# Fitting a nanobody to a deltaproteobacterial protein

How does a binder grip a surface where hydrophobic side chains lie among amides and charges? Covering nonpolar atoms is generally favorable, but polar groups that lose their water need new partners. This site, formed by strands, helices and loops of a cytoplasmic protein from unclassified Deltaproteobacteria, poses that problem.

Target sequence: MMDEQPDNLEFKIDRSNLYSEESFSDLKTGTIKRLTPVKADGSMDKSRKTIFVGHTSILTPNGPLPIQNNIPAKDLQQAIKKFPEVMQLAMDQLIEEVKRYQEQEQGRIQKADSGLIIPGR

Starting nanobody: QVQLQESGGGSVQAGGSLKLSCAASGRTEIPIYMGWFRQAPGQDREFVATIEVLGDADYADSVKGRFTISRDNAKNTGYLQMNSLKPEDTAVYYCAAEARWGFFDFRLETYWGQGTQVTVSS

The predicted pose of the binder on its target:
Amino acid sequence: MMDEQPDNLEFKIDRSNLYSEESFSDLKTGTIKRLTPVKADGSMDKSRKTIFVGHTSILTPNGPLPIQNNIPAKDLQQAIKKFPEVMQLAMDQLIEEVKRYQEQEQGRIQKADSGLIIPGR
Amino acid sequence: QVQLQESGGGSVQAGGSLKLSCAASGRTEIPIYMGWFRQAPGQDREFVATIEVLGDADYADSVKGRFTISRDNAKNTGYLQMNSLKPEDTAVYYCAAEARWGFFDFRLETYWGQGTQVTVSS
């Protein structure tokens, strides 16, 4: 299609960073994904370590808010045990980031209201 | 896109104590792991201690009982309390962190600090 890629948008799968993914869900609280590293042909890549990721959602006035984080675990039992604290940590971080963004936007709005608007444009 | 800055190195006599700090910045995820490694002149870099985001720690046998790793996730900072220091603990100490690059990227990248010198004189 093109010899050059669009800025910061490319749909190439990284063959050196491929994982096989398994999902484990209680169909209520959340999902734990076990990411097993694989080579480009799908065989196990023993040079990289297995990753666990927790997923959940909470319902907010603005709709569902996805919460996710890496779980430092060597097996599924450890991941299940650590899931509550890891997800709470991720939620606290997300709330702080949202607060920081809202404070920045409030400052920008008040600065614009101070008369920086040029009439007639 | 985590930057690590060590501090707290210096010189101390054998039997003394030092506390190293490692501040993580770059404003993204709290590192899933933080750790300390050390390198004496002419030797390979050696594992010292690691701590995961929930506080579980692991230590090299040579420092067990003398060193304590900790972290403060609110300050995004790791610490290494080094007690009962010996001349063989003399090395450049490097902070390391494994962290996600972004909210949607679950790959863990390893970041290294510039190192801080610890010198233990007899």

All structures and binding effects here are computed, not measured. Residues are numbered sequentially along each chain, without an antibody scheme. Each mutant is made from and compared with the reference, the best design so far.

## R107E

What if a charge in the binder's CDR3 loop is reversed?

R107E is predicted to destabilize the complex. Arg107 forms a salt bridge with target Asp14 and touches Asn17. Glutamate hydrogen-bonds to Asn17 and meets target Tyr19, but these contacts apparently cannot replace the charge pair.

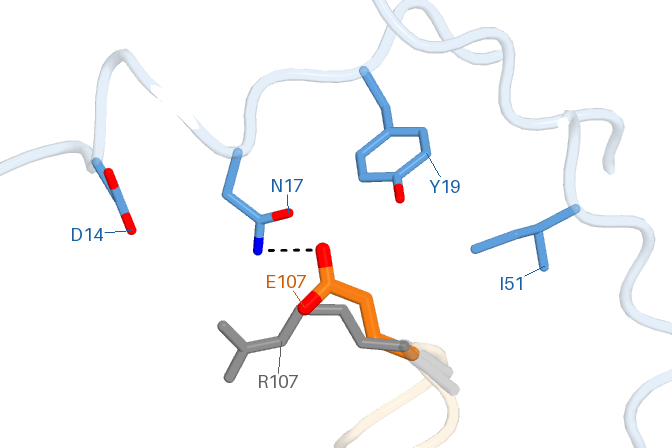
R107E near target Asp14, Asn17 and Tyr19, with the old side chain gray, the new one orange and target residues blue. Throughout, dashed lines are the polar contacts of just the one model drawn; the text counts only contacts that most of the models share.

## L54E

How does an acid fare at position 54 in CDR2?

The prediction is that L54E destabilizes the complex. Leucine rests against target Lys82, Glu85 and Val86, whereas glutamate has no well-defined placement. Lost nonpolar contact and repulsion from Glu85 are plausible causes.

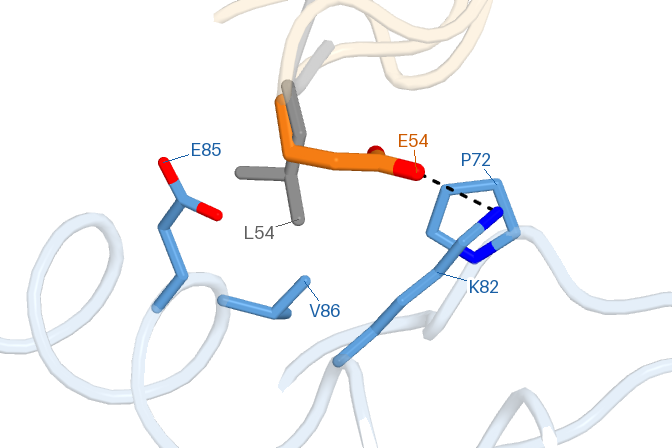
L54E beside target Lys82, Glu85 and Val86.

## L54F

And an aromatic ring there?

L54F is also predicted to destabilize the complex. The ring reaches target Pro72 and Leu89 but leaves Lys82, and binder Val53 loses touch with Pro72. Shape seems to matter as well as hydrophobicity, and leucine stays.

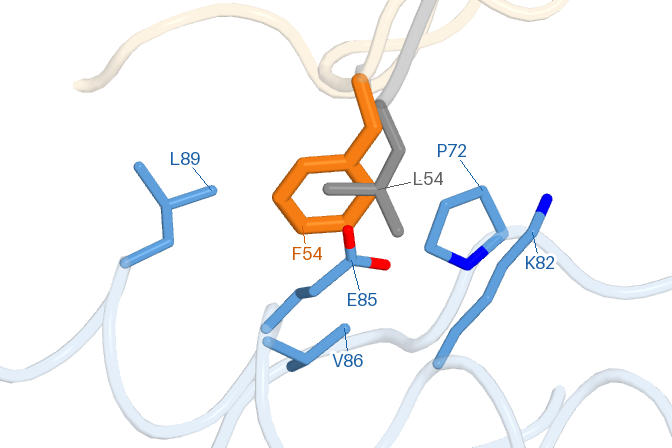
L54F among target Pro72, Glu85, Val86 and Leu89.

## F106P

What does proline do at position 106 in CDR3?

F106P is predicted to stabilize the complex and becomes the reference. Proline keeps the contact with target Val53 and the backbone hydrogen bond to Asn70, while giving up His55 and Gln68. Binder Phe104 now lies against target Pro66 and Gln68, although binder Arg107 loses its salt bridge. The smaller, stiffer residue may help the loop settle along the strand.

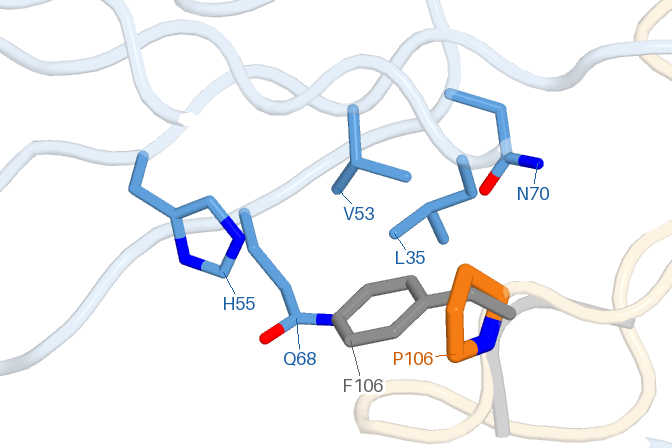
F106P with target Val53, His55, Gln68 and Asn70.

## R100H

Can histidine stand in for the binder's Arg100 in CDR3?

R100H is predicted to destabilize the complex. Arginine hydrogen-bonds to the backbone of target Gln68 and runs along Asn69 and Asn70. The shorter histidine engages only Asn70, bonding to its backbone, while binder Pro106 loses its own bond to that residue.

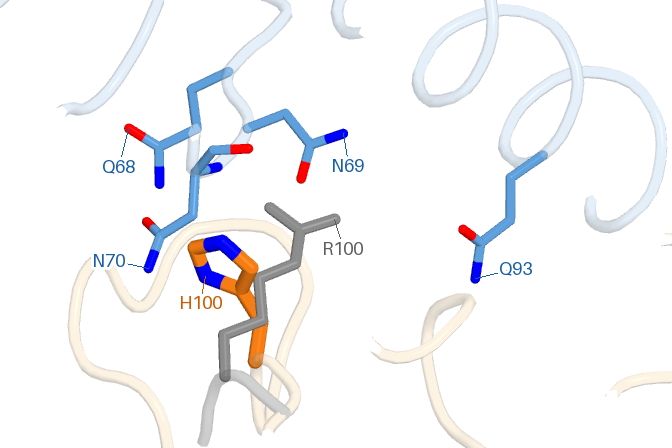
R100H beside target Gln68, Asn69 and Asn70.

## E52Q, R100Q and P106Q

What happens when three binder positions become glutamine?

Together, E52Q, R100Q and P106Q are predicted to destabilize the complex greatly. At position 52, a salt bridge to target Lys82 becomes a hydrogen bond. Gln100 bonds to target Asn70 instead of Gln68, and Gln106 lacks proline's backbone bond. No single mutation can be assigned the blame.

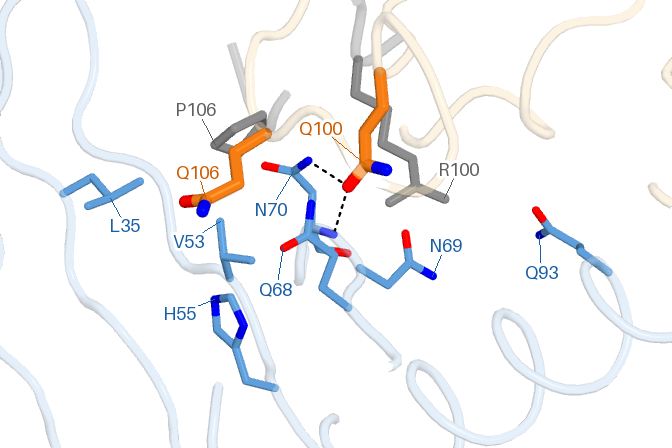
P106Q and R100Q with target Val53, Gln68 and Asn70.

## R100E

What about a negative charge at binder position 100?

A large destabilization is predicted for R100E. Like histidine, glutamate leaves target Gln68 and Asn69 and bonds to the Asn70 backbone. The contacts do not explain why it fares so much worse, though stripping water from a carboxylate could contribute.

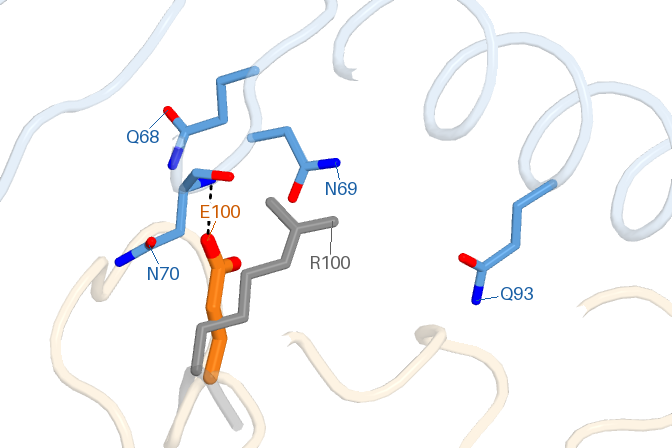
R100E near target Gln68, Asn69 and Asn70.

## R100K

How does lysine compare?

R100K leaves predicted stability about unchanged. Lysine trades the backbone bond to target Gln68 for a hydrogen bond to Asn69 and still touches Asn70. Another long hydrogen-bond donor appears adequate, but the reference keeps arginine.

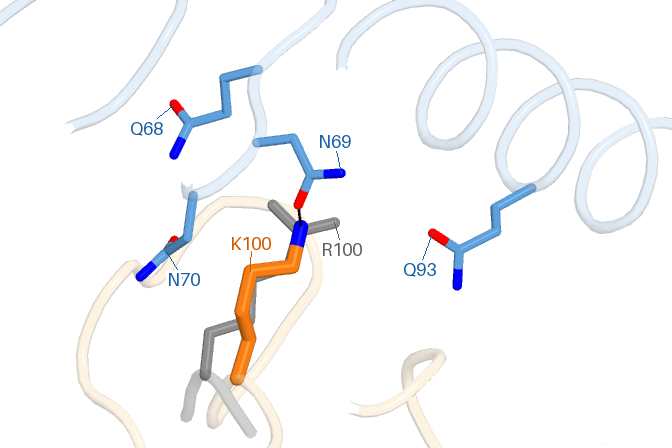
R100K alongside target Gln68, Asn69 and Asn70.

## F104Y

What comes of adding a hydroxyl to Phe104 in CDR3?

F104Y is predicted to stabilize the complex and is carried forward. The ring still covers target Pro66 and Gln68, and tyrosine adds a hydrogen bond to the Pro66 backbone. The gain probably comes from satisfying a carbonyl without sacrificing packing.

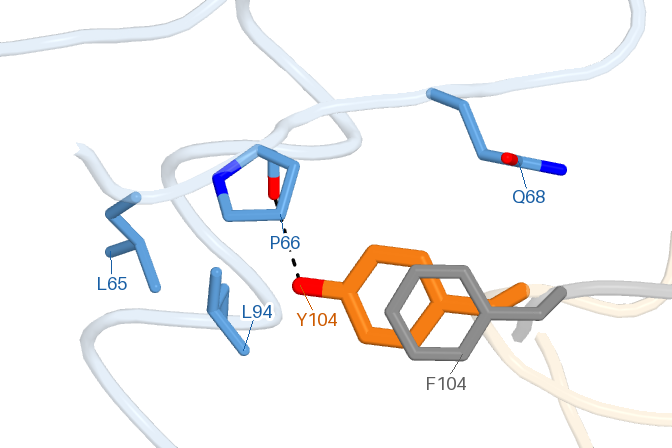
F104Y against target Pro66 and Gln68.

## E29L, E52D and W101L

What if each CDR receives a mutation?

E29L, E52D and W101L are jointly predicted to stabilize the complex, and all enter the reference. Leu29 meets target Gln93, where glutamate had no lasting contact. Asp52 preserves the salt bridge to target Lys82, and neither residue at binder position 101 engages steadily. Binder Ile30 gains a backbone bond to Gln93, while binder Phe103 moves from target Ala90 to Gln93 and Glu97. A better fit to this helix may be responsible, but the individual contributions are unknown.

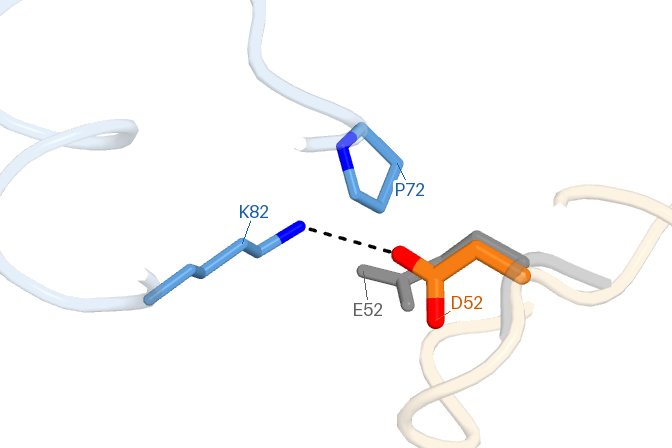
E52D beside target Pro72 and Lys82.

## P106L

Can leucine take over from the binder's Pro106?

P106L is predicted to destabilize the complex. Leucine touches target Val53 and Gln68 but loses the backbone bond to Asn70, and the recently gained helix contacts of binder Ile30 and Phe103 disappear. This again suggests that proline shapes the loop.

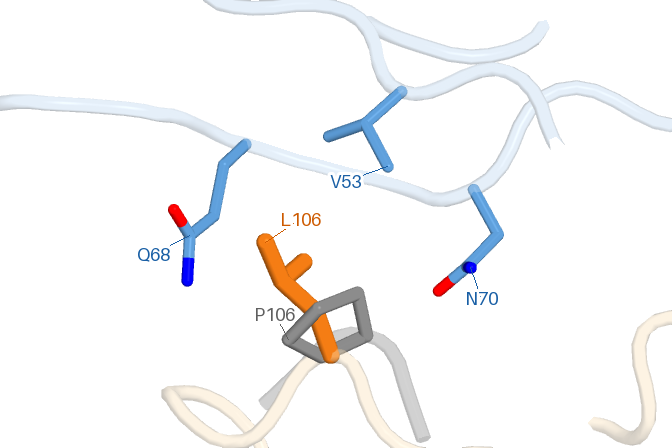
P106L with target Val53, Gln68 and Asn70.

## I32L

Does side-chain branching matter at position 32 in CDR1?

With I32L, the complex is predicted to be about as stable as before. Both isomers lie against target Asn70 and Pro72. The reference retains isoleucine.

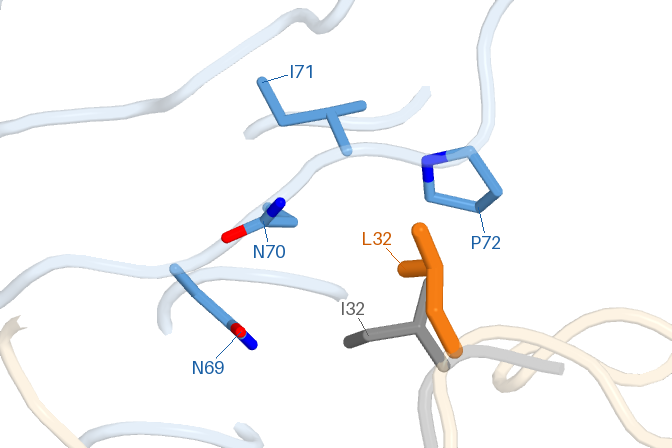
I32L near target Asn70, Ile71 and Pro72.

## I32L, R100P and F103K

What if that swap comes with proline and lysine in CDR3?

I32L, R100P and F103K have little net effect on predicted stability and are not kept. Pro100 loses arginine's hydrogen bonds, and binder Ile30 and Tyr104 lose theirs to target Gln93 and Pro66. Lys103 exchanges helix packing for a salt bridge to target Glu97, while Leu32 picks up target Ile71. Gains may offset losses.

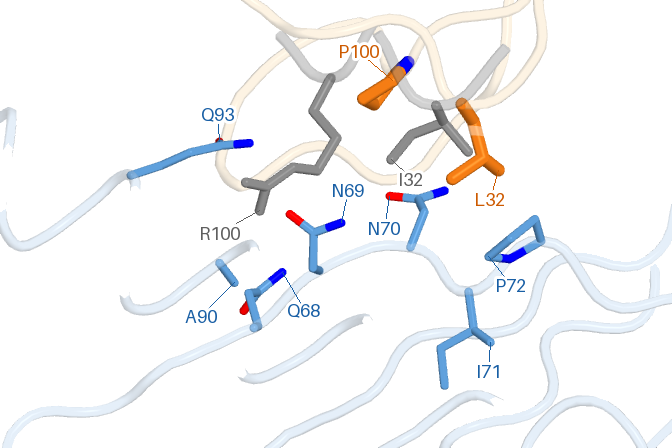
I32L and R100P along target Gln68 through Pro72.

## R100N, F103I and L108M

How do three mutations within CDR3 fare?

Predicted stability holds roughly level with R100N, F103I and L108M, so the reference stands. Asn100 hydrogen-bonds to target Asn70 in place of Gln68 and Asn69. Ile103 retains only target Leu94, and Met108 grazes target Lys49 and Asn70. The sparser contacts do not explain this tolerance, but a positive charge at binder position 100 appears dispensable here.

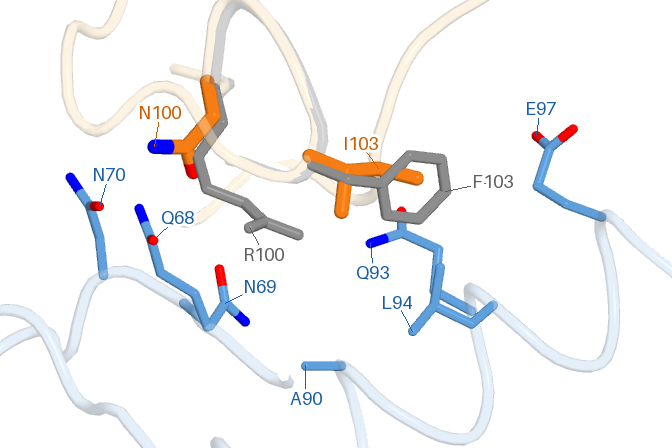
F103I and R100N with target Asn70, Gln93, Leu94 and Glu97.

## L29T, Y104N and D105Q

What do neutral polar residues do at these CDR1 and CDR3 positions?

L29T, Y104N and D105Q are predicted to destabilize the complex severely. Asn104 loses tyrosine's packing and hydrogen bonds at target Pro66 and Gln68, and Thr29 only brushes target Gln93. Binder position 105 remains marginal. Losing tyrosine is a likely contributor, though it is not tested alone.

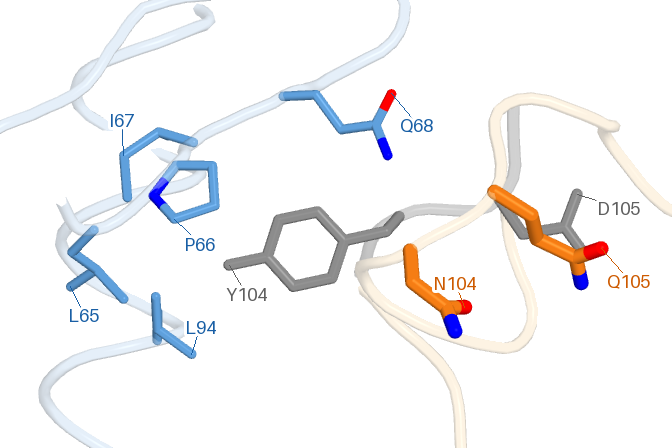
Y104N and D105Q near target Pro66, Ile67 and Gln68.

## I30R, R100P and F103K

What if the proline and lysine pair comes with an arginine in CDR1?

For I30R, R100P and F103K, the prediction is a strongly destabilized complex. The binder shifts on the target. Arg30 hydrogen-bonds to target Gln93 but loses isoleucine's packing and backbone bond. Pro100 and Lys103 merely skim the strand, with no bridge to target Glu97, and binder Tyr104 leaves target Pro66. Since the pair is tolerated alongside I32L, suspicion falls on I30R, at least in this combination.

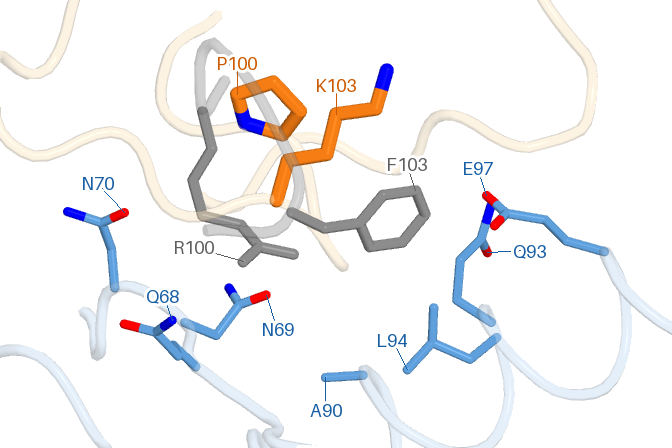
F103K and R100P with target Gln68, Asn69, Gln93 and Glu97.

## What this target wants

The best design carries E29L, E52D, W101L, F104Y and P106 in place of the original phenylalanine (F106P). It is predicted to form a far more stable complex than the starting nanobody.

Final sequence: QVQLQESGGGSVQAGGSLKLSCAASGRTLIPIYMGWFRQAPGQDREFVATIDVLGDADYADSVKGRFTISRDNAKNTGYLQMNSLKPEDTAVYYCAAEARLGFYDPRLETYWGQGTQVTVSS

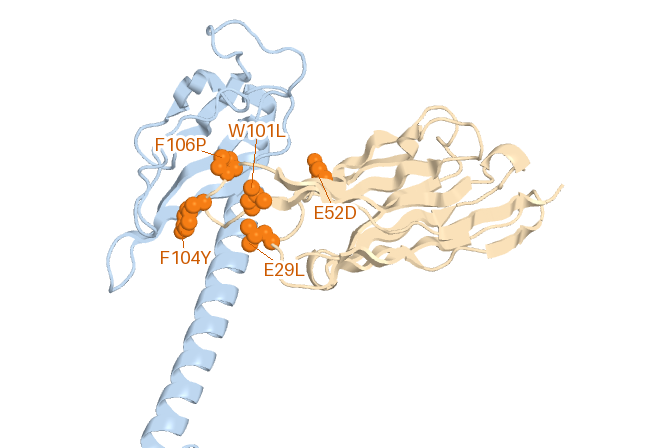
The final complex, with the target pale blue, the binder pale orange and side chains that differ from the start as orange spheres.

Along the target strand from Pro66 to Asn70, the predictions favor packing combined with hydrogen bonds: tyrosine at binder position 104, proline at 106, and arginine or lysine at 100. Proline and asparagine at 100 are tolerated in some combinations.

On the helices, they favor nonpolar binder residues at 29, 30 and 103 around target Gln93, and leucine at 54 against target Val86. Acids at binder positions 52 and 56 pair with target Lys82, while isoleucine or leucine at 32 covers target Pro72.

The predictions argue against glutamate at binder positions 54, 100 and 107, phenylalanine at 54, histidine at 100 and leucine at 106. They also disfavor combinations that remove the tyrosine ring's contact with target Pro66.